# Substitutions in a minibinder against RuvC

A tyrosine on a loop, next to a glycine and a pair of valines, marks this site on RuvC, the bacterial endonuclease that resolves Holliday junctions. Beside it runs a helix with both hydrophobic and charged side chains.

Target sequence: MLVLGVDPGSNVTGYGLVEKKNHQLTCVHFGLIKPPAKAPFYQRIYHIFRGIEDIMAHYGPGEMAIEDIFYAKNVKSSLKLGHARGAILVAAAHRGIGVFEYSPLEIKKSVVGYGRAAKEQVRTMVRVILKLKEEPALDASDALAVAVCHLNWSRFATLTANPRHEGSRK

Starting binder: DDEKEGNEEYIAFYMEEPLENPELLTKEEKKTLLQIAINLAEELKEEGYEELYKRAKKIEKRLKEIIAQ

A model of the two together, with the target as the first chain:
Amino acid sequence: MLVLGVDPGSNVTGYGLVEKKNHQLTCVHFGLIKPPAKAPFYQRIYHIFRGIEDIMAHYGPGEMAIEDIFYAKNVKSSLKLGHARGAILVAAAHRGIGVFEYSPLEIKKSVVGYGRAAKEQVRTMVRVILKLKEEPALDASDALAVAVCHLNWSRFATLTANPRHEGSRK
Amino acid sequence: DDEKEGNEEYIAFYMEEPLENPELLTKEEKKTLLQIAINLAEELKEEGYEELYKRAKKIEKRLKEIIAQ
Repeated sequence: MLVLGVDPGSNVTGYGLVEKKNHQLTCVHFGLIKPPAKAPFYQRIYHIFRGIEDIMAHYGPGEMAIEDIFYAKNVKSSLKLGHARGAILVAAAHRGIGVFEYSPLEIKKSVVGYGRAAKEQVRTMVRVILKLKEEPALDASDALAVAVCHLNWSRFATLTANPRHEGSRK
Repeated sequence: DDEKEGNEEYIAFYMEEPLENPELLTKEEKKTLLQIAINLAEELKEEGYEELYKRAKKIEKRLKEIIAQ
């Protein structure tokens, strides 16, 4: 199963594609979407939508994993993040793929094994788990982390029939 | 139990398996795995997962030896 992880941002959006085969996680691709800094905000949001849509068209992921925004600390930043996130969600809906949301705590516990992990430990374990030969940019590493988290939850759901986290379904 | 199975898979695939070829790990990766083994062992002991605790402690000892080289 191929999963698209996304780390939303109005200035930089990170993405990562992780495939699960024979109980192994493999990084297929990762990168950044950088809207033009001087473009009007609505055009930057369109650029994010198009970027995510093009990635989904090219790689064909079955599901999207994205970090939950309930933990945002700054109201103005939260609104811009919400708009970027909305564009990403519309792209997933347009392609008919399911979206699964994870808290920072869930991501850290899944990737590092405990919830109070440092960000550097998460980045390091992304490299170890996926056997990366190069270090991804921070936003791409964060996107890969949420994809790994989702695939670990999928592993649990398969073994134990636990419900998946899917958008605002509940 | 779901948590035990998840912890066992984490230990097997993300800790024990990388240590089969420790020369492929950077110094930073070895140090990070050591800190994870220490923290995970503490949680496993508190949760009563004795077999997994012993595996995490073995990983901890092995990483200390590798880093000291």

All structures and outcomes described here come from computation, and none from experiment. Each variant is built on and compared with the template, the best design so far. The binder has 69 residues, so numbers above 100 belong to the target; lower numbers are the binder's unless marked otherwise.

## E9->F + F13->S + E17->Q + I36->M

Computed binding goes down sharply. In the template, E9 forms a salt bridge with R155, F13 rests against the target's H23, and I36 sits against V112 and M125. The variant cannot be placed reliably, so its contacts are unknown and no single substitution can be blamed.

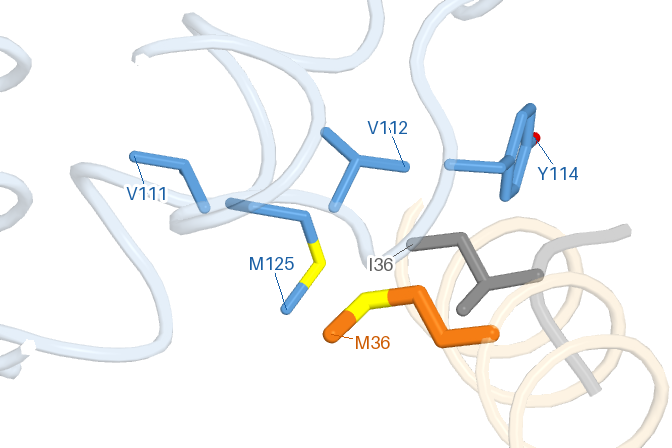
I36->M near target V112 and M125, with the old side chain gray, the new one orange and target residues blue. Throughout, dashed lines are the polar contacts of just the one model drawn; the text counts only contacts that most of the models share.

## T32->S + N39->L

This variant is expected to be a much weaker binder. On the second helix, serine lacks threonine's methyl group and keeps T124 but loses Q121. L39 still lies against Y114 but cannot make asparagine's hydrogen bond to it. Either loss could contribute.

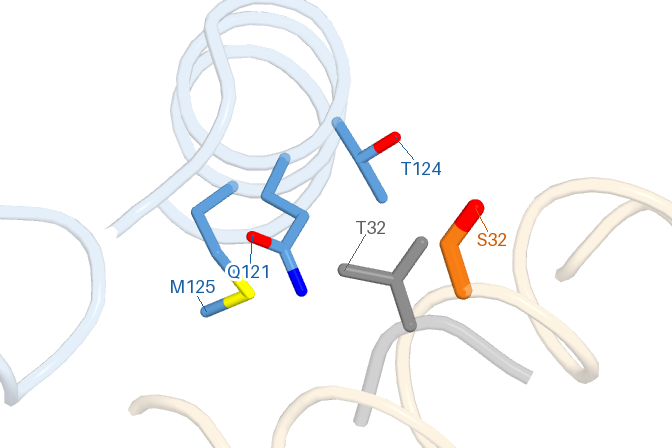
T32->S with target Q121, T124 and M125.

## G6->L + Y14->D + I36->L + E43->V

By the score, the result is far inferior, and no dependable bound structure emerges. The template's Y14, on the first helix, lies against I129 and hydrogen-bonds to N152. Aspartate would put a charge beside that hydrophobic isoleucine, a plausible cost, though the other substitutions may matter too.

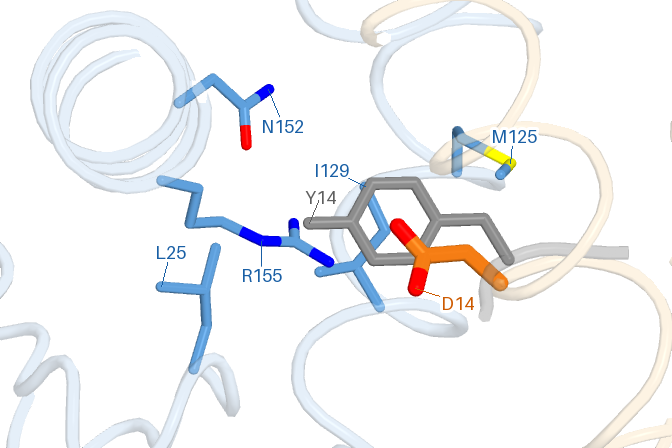
Y14->D with target I129, N152 and R155.

## Q35->L + I36->Y

Computed binding falls steeply, leaving the binder's placement uncertain. Q35 only grazes Y114 and Q121 in the template, whereas I36 fits against V112 and M125. A tyrosine ring may be too bulky for that space.

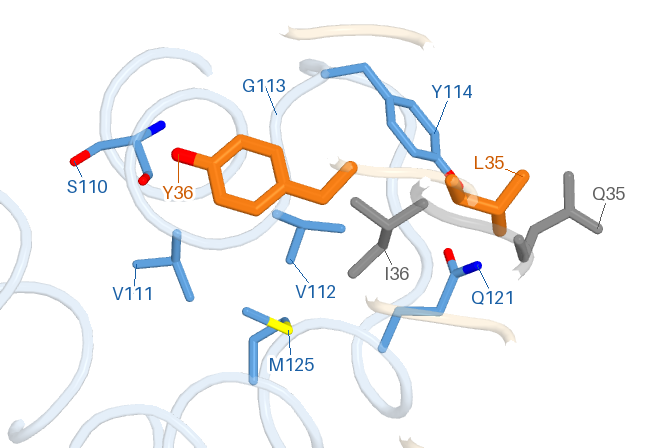
I36->Y and Q35->L with target V112, Y114, Q121 and M125.

## E9->D + Y10->T + L25->D + Q35->E

The variant is inferior by the score. Y10 covers V111, V112 and G113 and hydrogen-bonds to the backbone of both valines, while the shorter threonine hardly reaches the target. L33 also moves from M125 to T124. D9 keeps the salt bridge to R155, and new ones join D25 to R127 and E42 to R116, apparently without making up the losses.

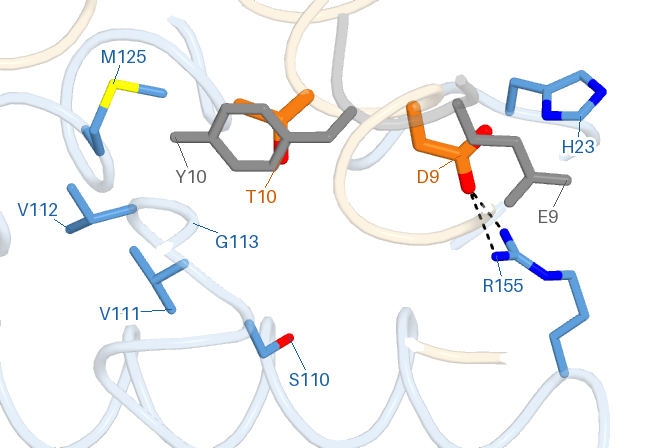
Y10->T and E9->D with target V111, V112, G113 and R155.

## E3->K + E17->L + E29->N + T32->F

A much weaker binder is expected, with no trustworthy model of the complex. Neutral asparagine cannot reproduce E29's salt bridge with R127, and phenylalanine may crowd the spot where T32 meets Q121 and T124. Both are inferences from the template alone.

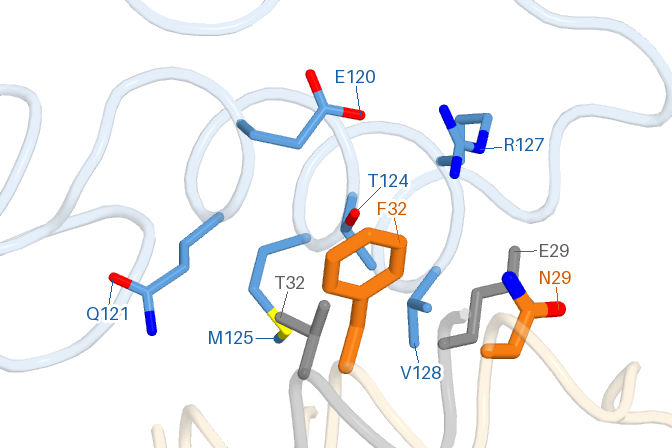
T32->F and E29->N with target Q121, T124 and R127.

## E9->Q + T32->Q

Computed binding goes up, and this variant becomes the template. Q9 exchanges the salt bridge with R155 for a hydrogen bond and also leans on F156. Q32 keeps T124 but gives up Q121, and E43 gains a salt bridge to R116. Glutamine's long, neutral side chain may suit these polar surroundings, but the two substitutions cannot be credited separately.

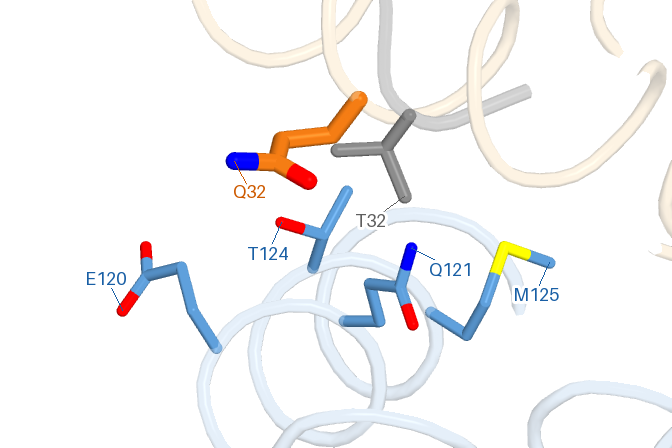
T32->Q with target E120, Q121 and T124.

## E17->W + Q32->N

Against the new template, this pair is far inferior by the score. E17 forms a salt bridge with K131 in the template, whereas tryptophan merely rests against that lysine. N32 adds a hydrogen bond to T124, but E43 loses R116. The lost charge pairs may outweigh the gain.

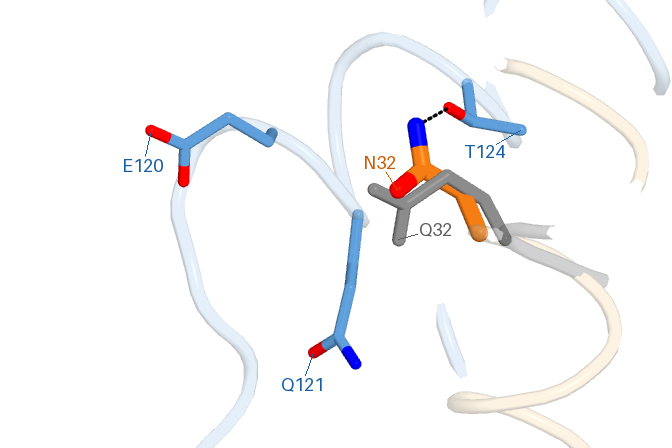
Q32->N with target E120, Q121 and T124.

## Q9->D + Y14->L

Computed binding drops a long way. The short D9 only skims R155, giving up glutamine's hydrogen bond and its contact with F156. L14 still meets I129 but has no hydroxyl to offer N152. The first helix thus loses polar links at both positions, which may explain the drop.

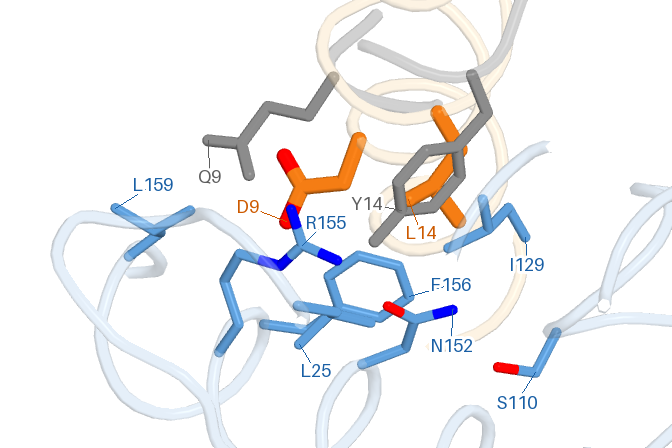
Y14->L and Q9->D with target I129, N152, R155 and F156.

## Y14->F + E17->D + Q35->R + E42->W

This combination is expected to bind more weakly. F14 touches I129 and the target's L25 but cannot hydrogen-bond to N152. The salt bridges from E17 to K131 and from E42 to R116 disappear, and the binder shifts, with Y10 leaving V111. The cost could be spread over several of these changes.

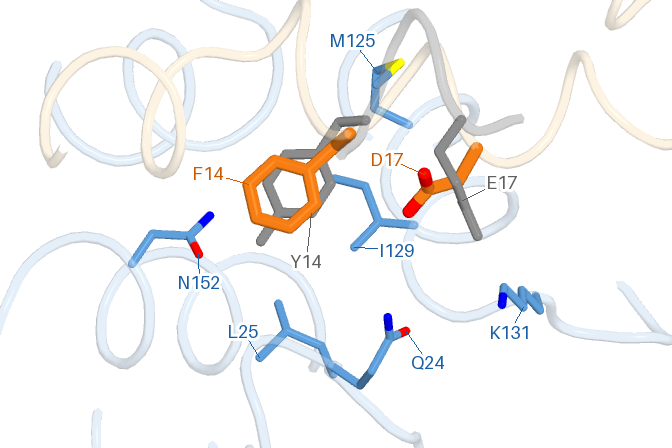
Y14->F and E17->D with target L25, I129, K131 and N152.

## Q9->E + P18->L + E29->L + L40->I

The score rates this variant far inferior. L18 and I40 preserve the contacts with V128 and G113, respectively. L29, however, loses the salt bridge to R127, and E9 finds no lasting partner as the binder shifts. Removing the acid beside R127 is one likely cost.

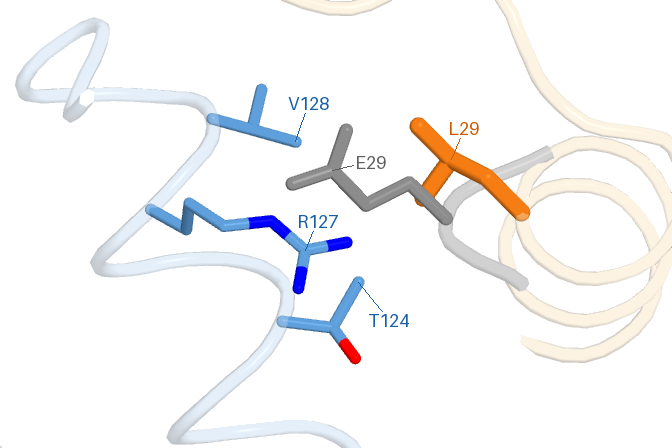
E29->L with target T124, R127 and V128.

## Y10->R + L24->N + L44->A + Y49->W

A stronger binder is expected, and all four substitutions enter the template. The binder repositions, and R10 lies against N152, despite the nearby positive charge of R155. Tyrosine's backbone hydrogen bonds are gone, but neighbours take up that stretch of target: N7 bonds to the backbone of K109, and I11 meets V111. Y14 loses its bond to N152.

In the binder's loop, N24 makes a backbone hydrogen bond with R127, where leucine had no stable contact. A44 and W49 stay off the interface, so contacts do not explain any part they play.

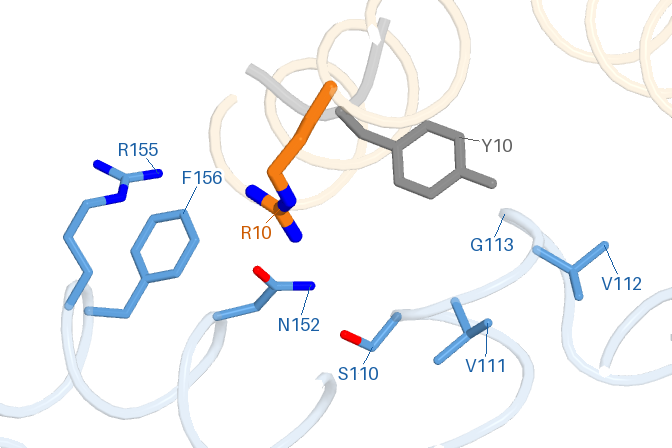
Y10->R with target V111, V112, N152 and R155.

## M15->Q + Q32->T

Computed binding goes down heavily. M15 lies against M125 in the template, a hydrophobic pairing that polar glutamine does not maintain. T32 keeps Q121 and T124 but loses E120, and the N7 bond to K109 and the I11 contact with V111 also vanish. Losing methionine may loosen the first helix's hold.

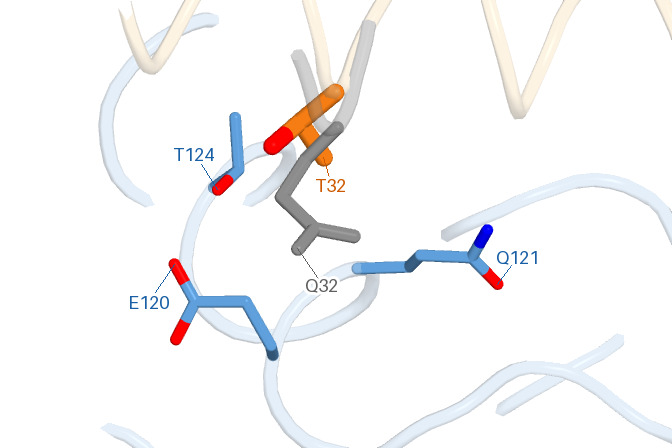
Q32->T with target E120, Q121 and T124.

## D1->S + E17->D + N24->G + E42->K

Computed binding is essentially unchanged, and the template stays. D17 retains the salt bridge with K131, and G24 retains the hydrogen bond with R127, as fits a bond made through the backbone. Positions 1 and 42 make no consistent contact before or after.

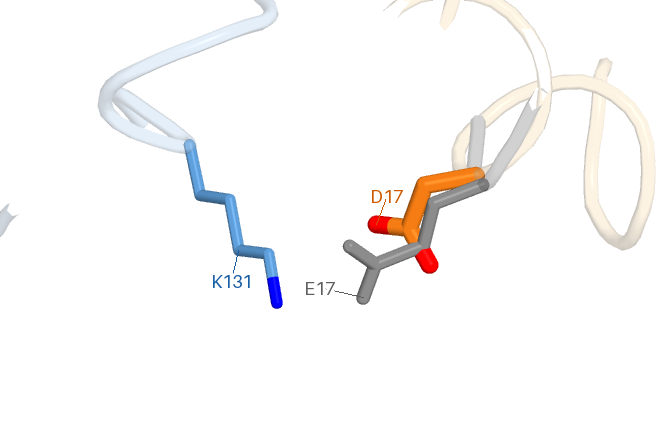
E17->D with target K131.

## R10->K + I11->L + L33->P + N39->F

This variant is far inferior by the score and has no reliable placement. Proline is likely to disrupt the second helix just where L33 meets T124 and V128. Phenylalanine cannot supply N39's hydrogen bond to Y114, and leucine may fit V111 and V112 differently from I11. These effects cannot be separated.

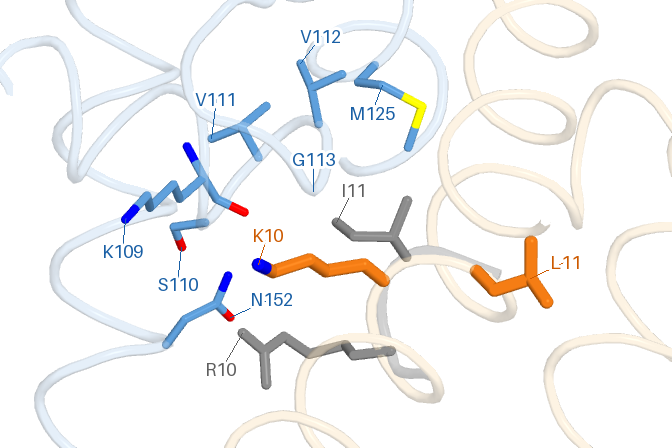
R10->K and I11->L, laid onto the earlier design's pose, with target V111, V112 and N152.

## E8->T + Y14->I + L25->T + I36->Q

The expectation is a much weaker binder. Q36 gains a hydrogen bond to the backbone of V112, but holding an amide against V112 and M125 may cost more than that bond returns. I14 still reaches I129, while I11 loses V111 and E17 loses K131. Positions 8 and 25 remain marginal.

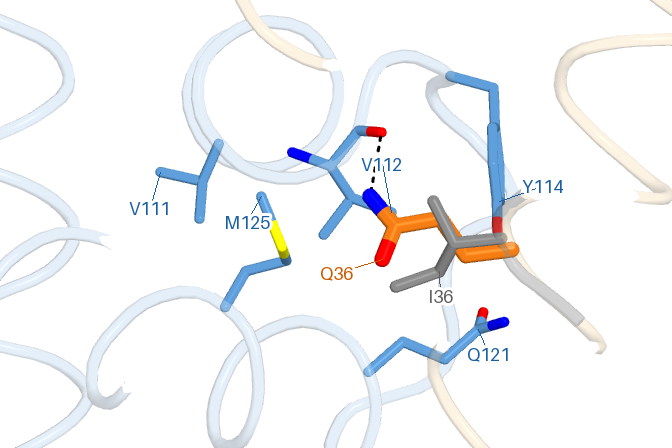
I36->Q with target V112, Y114 and M125.

## G6->R + E8->I + E17->D + Q32->T

The variant is superior by the score, and its substitutions are kept. D17 holds K131, and T32 touches E120, Q121 and T124 just as glutamine does. R6 has no persistent contact and I8 only brushes G113, so the substituted residues' own contacts do not explain the gain.

It may arise nearby, where L40 settles against G113 and Y114, and E43 against Y114. Threonine's acceptance here also suggests that M15->Q is the costly half of M15->Q + Q32->T.

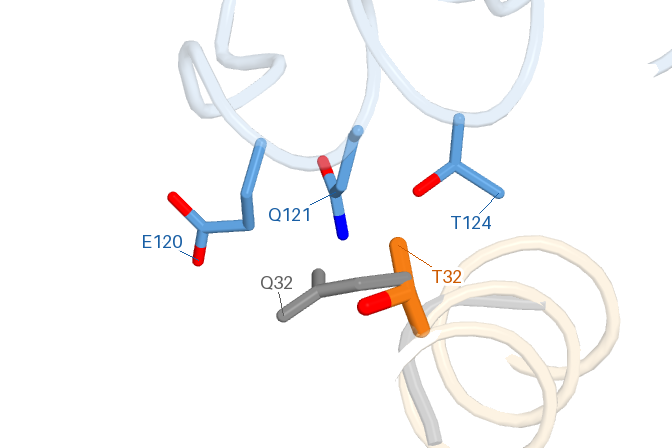
Q32->T beside target E120, Q121 and T124.

## The final design

That last variant is the best overall, with computed binding far above the start. It carries G6->R + E8->I + E9->Q + Y10->R + E17->D + L24->N + L44->A + Y49->W, with position 32 back at threonine.

Final sequence: DDEKERNIQRIAFYMEDPLENPENLTKEEKKTLLQIAINLAEEAKEEGWEELYKRAKKIEKRLKEIIAQ

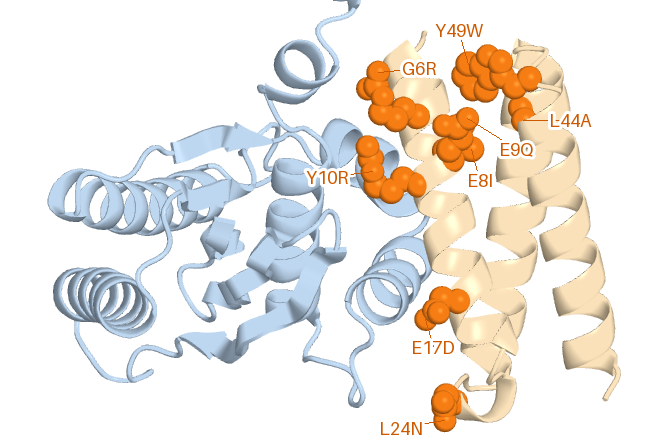
The final complex, with the target pale blue, the binder pale orange and side chains that differ from the start as orange spheres.

## What this target wants

The predictions favor a hydrophobic centre supplied by two binder helices: I11 against V111 and V112, M15 and I36 against M125, Y14 against I129, and P18 and L33 against V128. Every variant replacing Y14 or I36 fares worse, although each also carries other substitutions.

Around that centre, they favor acids at 17 and 29 facing K131 and R127, and threonine or glutamine at 32 beside T124. The target's loop tyrosine, Y114, takes a hydrogen bond from N39 and is flanked by L40 and E43. Hydrogen bonds from N7 and the backbone at 24 complete the rim. Position 10 accommodates a long side chain, tyrosine or arginine, depending on how the binder sits.

The same predictions argue against polar residues at 15 or 36, aromatic bulk at 32 or 36, proline at 33, removing the charge at 29, and a purely hydrophobic residue at 39.